Side-chain swaps in a minibinder designed against phosphoglycerate mutase

The target is phosphoglycerate mutase from Alphaproteobacteria.

Target sequence: MHRLFLLRHAKSGWAAPGMTDFERPLTASGISDAEALGRHMRDSGLLPDLVLCSTARRARETLDRVLSVFGEMTPRIIHDEELYNSDAARYVEIIREAPENAALLVVGHNPVMEDLAFALPRGGNADAMRLASSGFPTCGLAVLGFENPLSELQPGTGSLEAFLRPERV

Starting binder sequence: SLVLKIQFAIGRVDRLIYRDMFRLEERIAEVGDNGEDPEQVELTQAIKDSRAEFAKLVALYKKEKKKEDLRKAGLLPN

Modelled complex:
């Protein structure tokens, strides 16, 4: 069993004058949500061994807050610029090319997170499916299981095991 | 990959069909099944159009998937 965690970055503020979209920081509530998610992941055993993270500031800050509560057990982290501007098909290619892993966390952006969460599973836990059908919120986490390694990732082959929304963690 | 892009396009159209069907069921529960209700007419047409697009994308997927499989087997040029 191979796991894929899909994380949409936490809530971010508007760009200040002179600040690019790439540089938008998390809000205080976004920071709180990311830390709460991290605690839930730690306590539930939802622990990645590899992370692919968008280079956008809000994605990096989300990851930093989530990992801050993991203690000394932190995964290998790869930052990838293409996760900032690419579509779901390119995310799949990037995931397939990632170093060997058993549990991969991808930190990225909508609408790509919604596209992936809808198309990658064949089915899953009924509550998770219902929660995911309402959209993919900031700081939302989809937990997917696959029988095959993620180097062989194909749409419609996974199981949606959980879907975590910030207001419910 | 073109095949992956088509697969995700199919997923997006399917999601629209799901949302429109759900809204249509809600509307029927609110005001009854009424072929002259503008919202029911609009949703019914949108679903029909989306199903036609879904069928086109599935046909395109099958065509492009076959090409991809042949290239991987060395039976078509890259």
């Amino acid at each position: 069993m191979h796991r894929l965690f899909l994380l949409r970055h936490a809530k971010s503020g508007w760009a200040a004058p002179g600040m690019t979209d790439f540089e938008r920081p998390l809000t205080a509530s976004g920071i709180s949500d990311a830390e709460a998610l991290g605690r839930h992941m730690r306590d539930s055993g939802l622990l990645p061994d590899l992370v692919l993270c968008s280079t956008a500031r809000r994605a990096r800050e989300t990851l930093d807050r989530v990992l801050s509560v993991f203690g000394e057990m932190t995964p290998r982290i790869i930052h990838d610029e293409e996760l900032y501007n690419s579509d779901a098909a390119r995310y799949v290619e990037i995931i397939r090319e990632a170093p060997e892993n058993a549990a991969l966390l991808v930190v990225g952006h909508n609408p790509v997170m919604e596209d992936l969460a809808f198309a990658l599973p064949r089915g899953g836990n009924a509550d998770a499916m219902r929660l995911a059908s309402s959209g993919f919120p900031t700081c939302g986490l989809a937990v997917l299981g696959f029988e095959n390694p993620l180097s062989e990732l194909q749409p419609g082959t996974g199981s949606l095991e959980a879907f975590l929304r910030p207001e419910r963690v | 990959s073109l095949v992956l892009k088509i697969q995700f396009a199919i997923g997006r159209v399917d999601r629209l069909i799901y949302r429109d069907m759900f809204r249509l069921e809600e509307r029927i529960a609110e005001v009854g099944d009424n072929g002259e209700d503008p919202e029911q007419v609009e949703l019914t047409q949108a679903i029909k159009d989306s199903r036609a697009e879904f069928a086109k994308l599935v046909a395109l997927y099958k065509k492009e998937k076959k090409k991809e499989d042949l290239r991987k087997a060395g039976l078509l040029p890259n």

All structures and outcomes described here are computed predictions, not experimental measurements.

The first candidate makes the swap G11E in the starting binder, which serves as the template until a candidate outranks it. Gly11, in the binder's first helix, only grazes the target's Phe118. Predicted affinity is lower. The glutamate reaches target Phe118 and Ala119, but binder Arg12 and Asp14 lose their packing against target Asp115 and Phe118, respectively. The added side chain may hold the helix away from the surface.

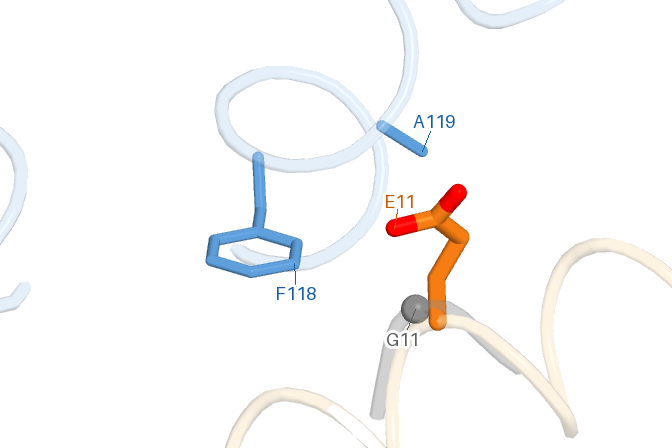
G11E beside target Phe118 and Ala119, with the old side chain in gray, the new one in orange and target residues in blue. These views use one predicted model apiece and draw its polar contacts as dashes; the text follows the consensus of the predictions, so the two can differ.

R15H replaces a first-helix arginine that lies against target Glu114 and Phe118, hydrogen-bonds to the Glu114 backbone and forms a salt bridge with Asp115. Predicted affinity is about the same, and the template stays. Histidine rests on target Phe118 and Ser133 without those polar bonds. A few other contacts lapse, while binder Tyr18 gains target Met129 and binder Phe22 gains Arg130 and Ser133, so gains and losses may cancel.

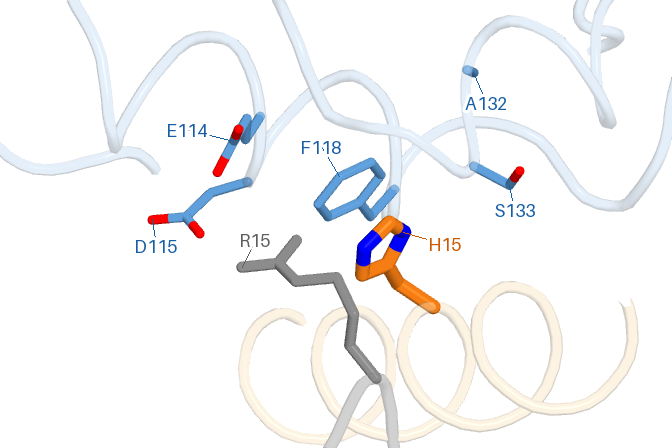
R15H with target Glu114, Asp115, Phe118 and Ser133.

G11W puts tryptophan in place of the glycine that brushes target Phe118. This candidate has lower predicted affinity than the template. The ring meets target Phe118, Ala119 and Pro155, but binder Gln7, Arg12 and Asp14 all lose packing. As with glutamate, the new contacts seem to come at the neighbors' expense.

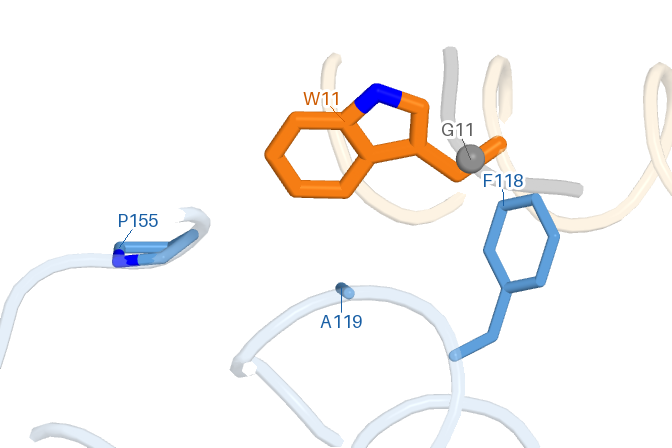
G11W with target Phe118, Ala119 and Pro155.

Near the start of the first helix, L4F alters a leucine that sits against target Ala89, Val92 and Pro155. The result is lower predicted affinity. Phenylalanine keeps these partners and adds target Arg96, while binder Asp14 leaves target Phe118. The broad, flat ring may fit this nonpolar patch less well, shifting the helix.

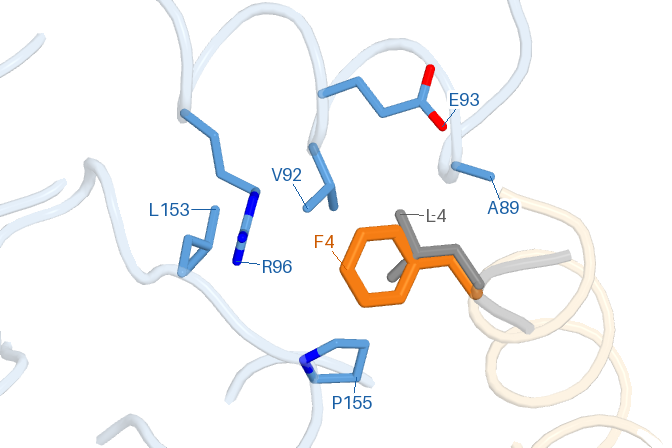
L4F with target Ala89, Val92, Arg96 and Pro155.

R19Q changes a first-helix arginine that has no stable contact with the target. Predicted affinity is essentially unchanged, so the swap is not kept. Glutamine hydrogen-bonds to the backbone of target Ser133, which binder Tyr18 now touches too. Such a bond may gain little over the bonds to water that it replaces.

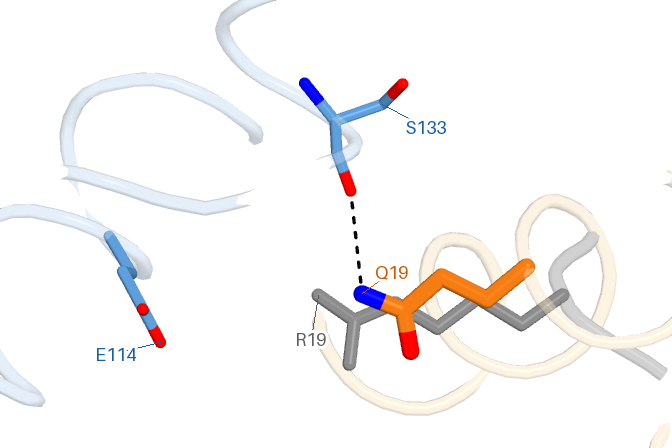
R19Q with target Glu114 and Ser133.

L4G removes the binder side chain that covers target Ala89, Val92 and Pro155. Predicted affinity is far lower, and the binder can no longer be placed reliably on the target. Glycine offers no nonpolar side chain to bury and tends to loosen helices, and either effect could contribute.

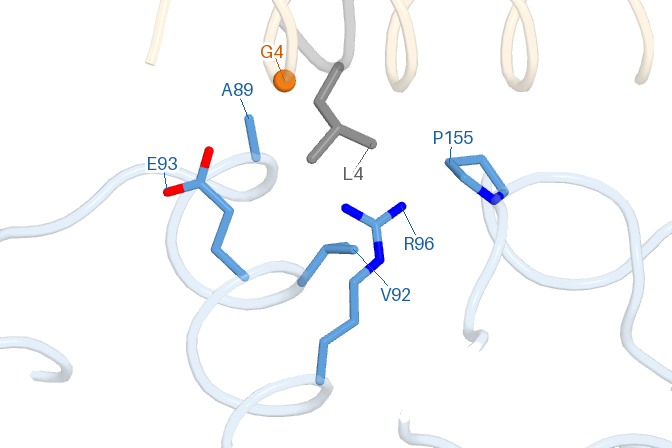
L4G with target Ala89, Val92 and Pro155.

With G11I, a branched, nonpolar residue replaces the glycine that skims target Phe118. Predicted affinity comes out lower. Isoleucine contacts target Phe118 and Ala119, but binder Phe8 and Arg12 stop packing against target Asp115, and binder Asp14 loses target Phe118. Acidic, aromatic and aliphatic replacements all disturb nearby contacts, which suggests that space is the constraint.

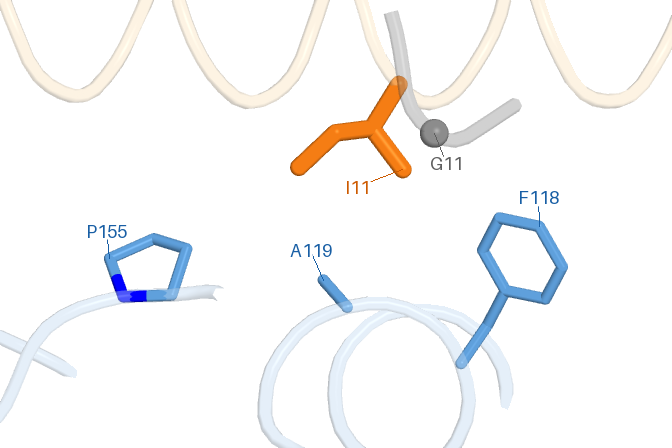
G11I with target Phe118, Ala119 and Pro155.

F8R replaces the first-helix phenylalanine that lies among target Ala88, Ala89, Val92, Asp115, Leu116, Ala119 and Pro155. The swap gives much lower predicted affinity, and no dependable binding arrangement emerges. Burying a charge in this largely nonpolar patch is probably costly, even with Asp115 nearby.

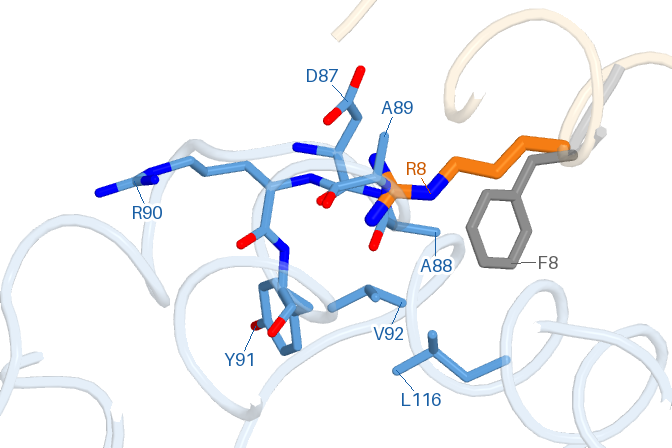
F8R laid onto the earlier design's pose, with target Asp87, Ala88, Ala89, Val92 and Leu116.

R19K exchanges binder Arg19, which has no lasting partner on the target, for lysine. Predicted affinity stays about level, and the template keeps its arginine. Lysine finds no consistent partner either, as might be expected when the same charge is retained at a peripheral position.

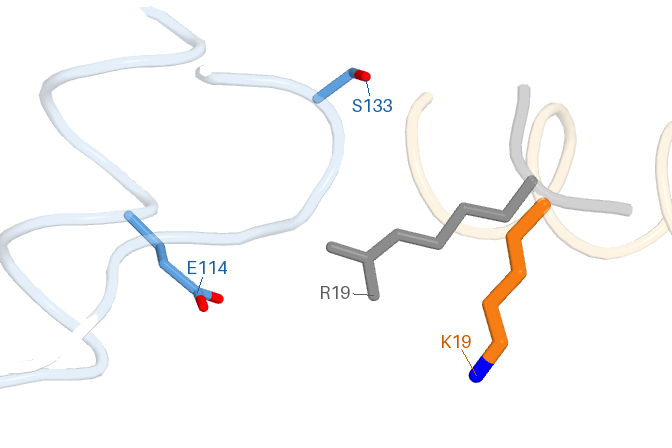
R19K with target Glu114 and Ser133.

In F8M, methionine takes the place of the binder ring that touches target Ala88, Val92, Leu116 and their neighbors. Predicted affinity is far lower. The binder's position is too uncertain for new contacts to be assigned. Nonpolar character alone appears insufficient here, perhaps because a flexible chain holds the helix in place poorly.

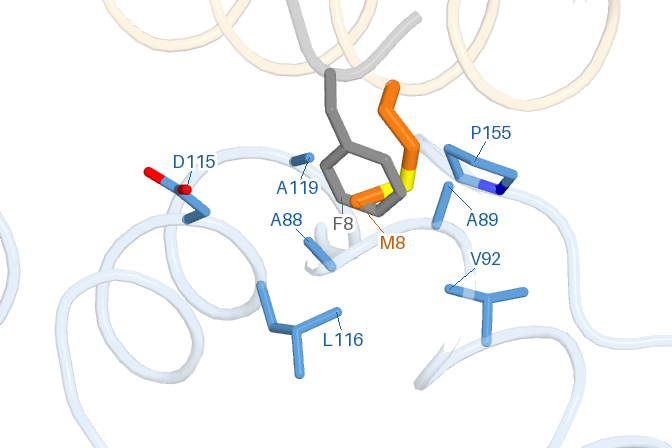
F8M with target Ala88, Val92, Asp115, Leu116 and Pro155.

Y18I alters a tyrosine farther along the first helix that makes no persistent target contact in the template. Predicted affinity is higher, and this candidate becomes the template. Ile18 settles against target Phe118. Its compact, nonpolar side chain probably fits beside that ring more readily than the longer tyrosine does.

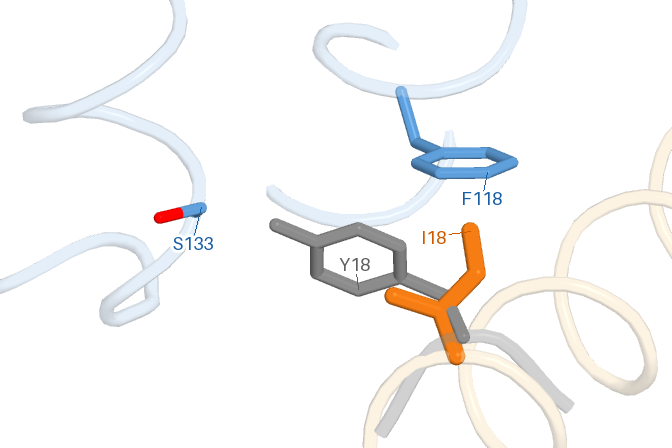
Y18I with target Phe118 and Ser133.

On the new template, F8I replaces the phenylalanine that spans the target patch around Ala88, Val92, Asp115 and Leu116. The candidate has higher predicted affinity, so Ile8 is carried forward with Ile18. Isoleucine touches only target Ala88 and Asp115. Binder Ser1 loses its backbone hydrogen bond to target Glu93, Lys5 its salt bridge to Asp87, and Asp14 its contact with Phe118. In exchange, binder Arg15 and Arg19 rest on target Ser133, and Arg15 hydrogen-bonds to its backbone.

A short, branched side chain may let the helix reseat while still giving firm nonpolar support, which arginine and methionine would not. That comparison is tentative, since those swaps were made on a template without Ile18.

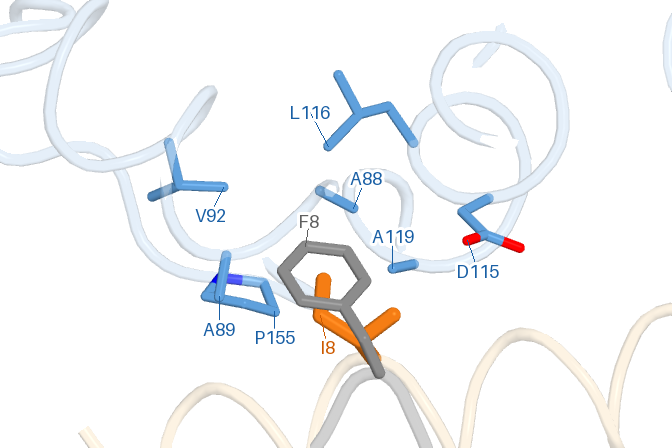
F8I with target Ala88, Ala89, Val92, Asp115 and Leu116.

F54K changes a phenylalanine in the binder's second helix that has no regular contact with the target. Predicted affinity is higher, and Lys54 joins the template. The lysine does not engage the target either, so contacts do not explain the result. An effect on the binder's own fold or surface charge is possible.

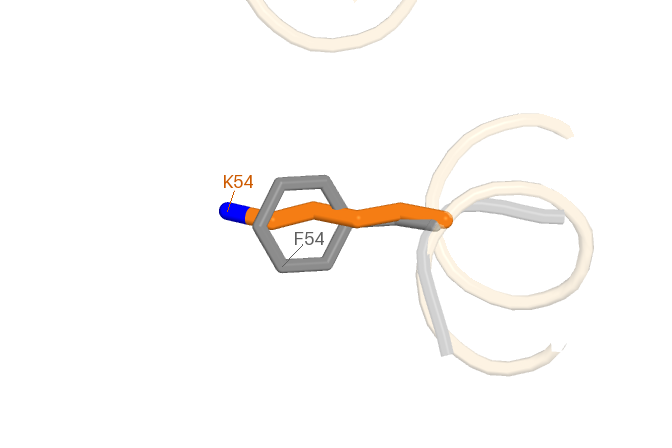
F54K, with no target residue close enough to be drawn.

R15P acts on binder Arg15, which in this template lies against target Glu114, Phe118 and Ser133, with a salt bridge to Glu114 and a hydrogen bond to the Ser133 backbone. Much lower predicted affinity follows. Proline retains only Phe118. Although binder Arg12 picks up a salt bridge to target Glu114, binder Ile18, Arg19 and Phe22 lose target Phe118, Ser133 and Arg130, respectively. Besides removing the polar bonds, proline probably distorts the helix, because it cannot donate a backbone hydrogen bond.

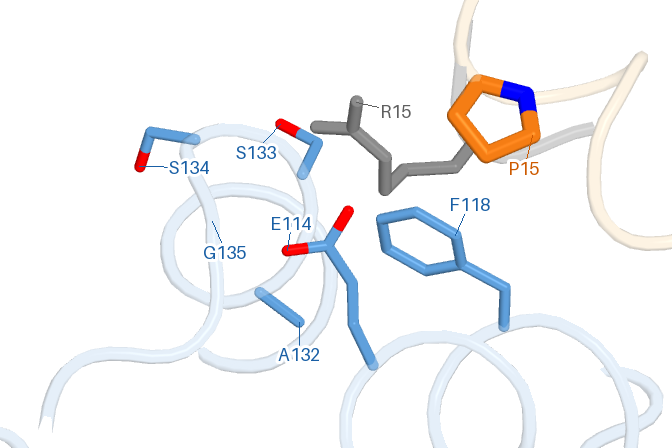
R15P with target Glu114, Phe118 and Ser133.

R15M substitutes a long, uncharged chain for the arginine that links target Glu114, Phe118 and Ser133. Relative to the template, predicted affinity is lower. Methionine still touches Phe118 and Ser133 but forms neither polar bond. Binder Ile8 gains target Ala119, while binder Ile18 loses target Phe118. Packing alone apparently does not replace what arginine supplies in this template.

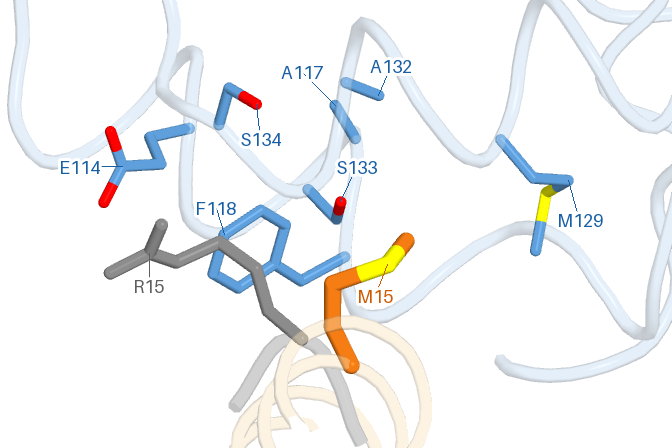
R15M with target Glu114, Phe118, Met129 and Ser133.

L4F is now made on the updated template, where binder Leu4 still rests on target Ala89, Val92 and Pro155. Once again, predicted affinity is lower. The ring adds target Ala88, but binder Arg12 and Ile18 lose packing against target Asp115 and Phe118, and the salt bridge from binder Glu25 to target Arg130 breaks. Extra bulk at one end of the helix may unsettle contacts along its length.

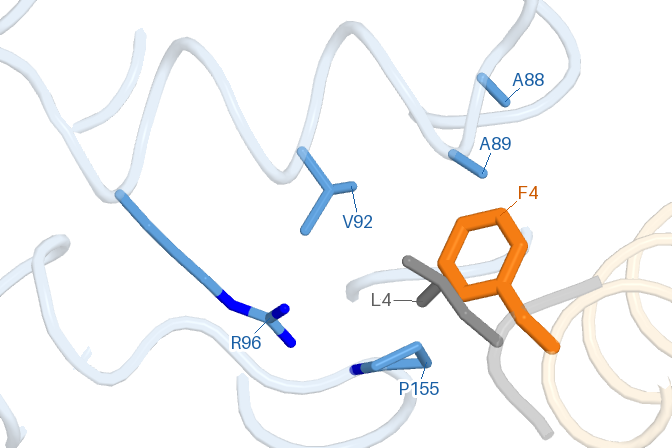
L4F with target Ala88, Ala89, Val92 and Pro155.

R15W puts a large aromatic group where binder Arg15 bonds to target Glu114 and Ser133 and leans on Phe118. This candidate's predicted affinity is far lower. Tryptophan contacts target Phe118, Met129, Ala132 and Leu160, and binder Ile8 trades target Asp115 for Ala119. The arginine's polar bonds are gone, binder Ile18 loses target Phe118, and binder Glu25 no longer pairs with target Arg130. The ring probably crowds its neighbors out of place.

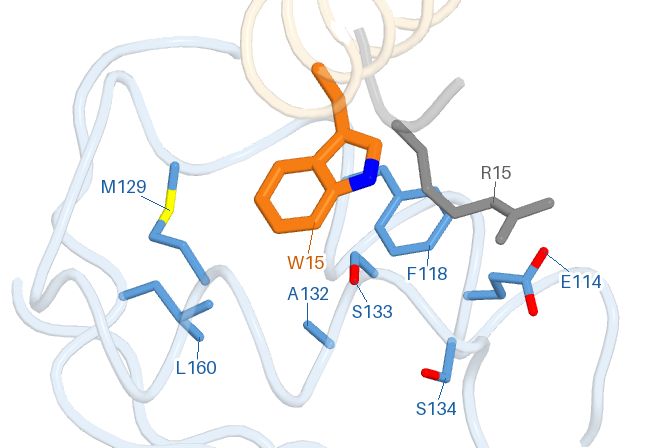
R15W with target Phe118, Met129, Ala132 and Leu160.

The best design in the series is the template carrying F8I, Y18I and F54K. Its predicted affinity is far higher than that of the starting binder, and its interface is modelled with confidence.

Final binder sequence: SLVLKIQIAIGRVDRLIIRDMFRLEERIAEVGDNGEDPEQVELTQAIKDSRAEKAKLVALYKKEKKKEDLRKAGLLPN

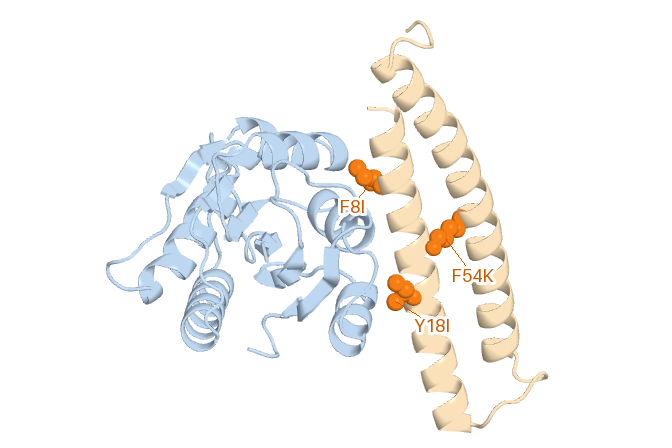
The whole final complex, with the target in pale blue, the binder in pale orange and the side chains that differ from the start as orange spheres.

Against this target, the predictions favor an interface carried by the binder's first helix, where fit seems to matter more than how much any one side chain touches. At binder position 4 they favor leucine against target Ala89, Val92 and Pro155, over either phenylalanine or glycine. Position 8 does best with isoleucine against target Ala88 and Asp115, and accepts phenylalanine, whereas methionine and arginine fare very poorly. Position 11, close to target Phe118, prefers glycine to every larger residue tried.

Farther along, the favored design pairs binder Arg12 and Arg15 with target Asp115 and Glu114. Histidine is tolerated at position 15 in the starting binder, but on the later template the predictions disfavor methionine and especially proline and tryptophan. They favor a compact, nonpolar isoleucine at position 18, against target Phe118, Met129 and Ser133. Binder Gln7 on target Pro155, Phe22 on Met129 and Arg130, and Glu25 paired with Arg130 also form part of the modelled interface, though no swap tests them. Position 19 accepts arginine, lysine or glutamine in the starting binder, and away from the interface the predictions prefer lysine to phenylalanine at position 54.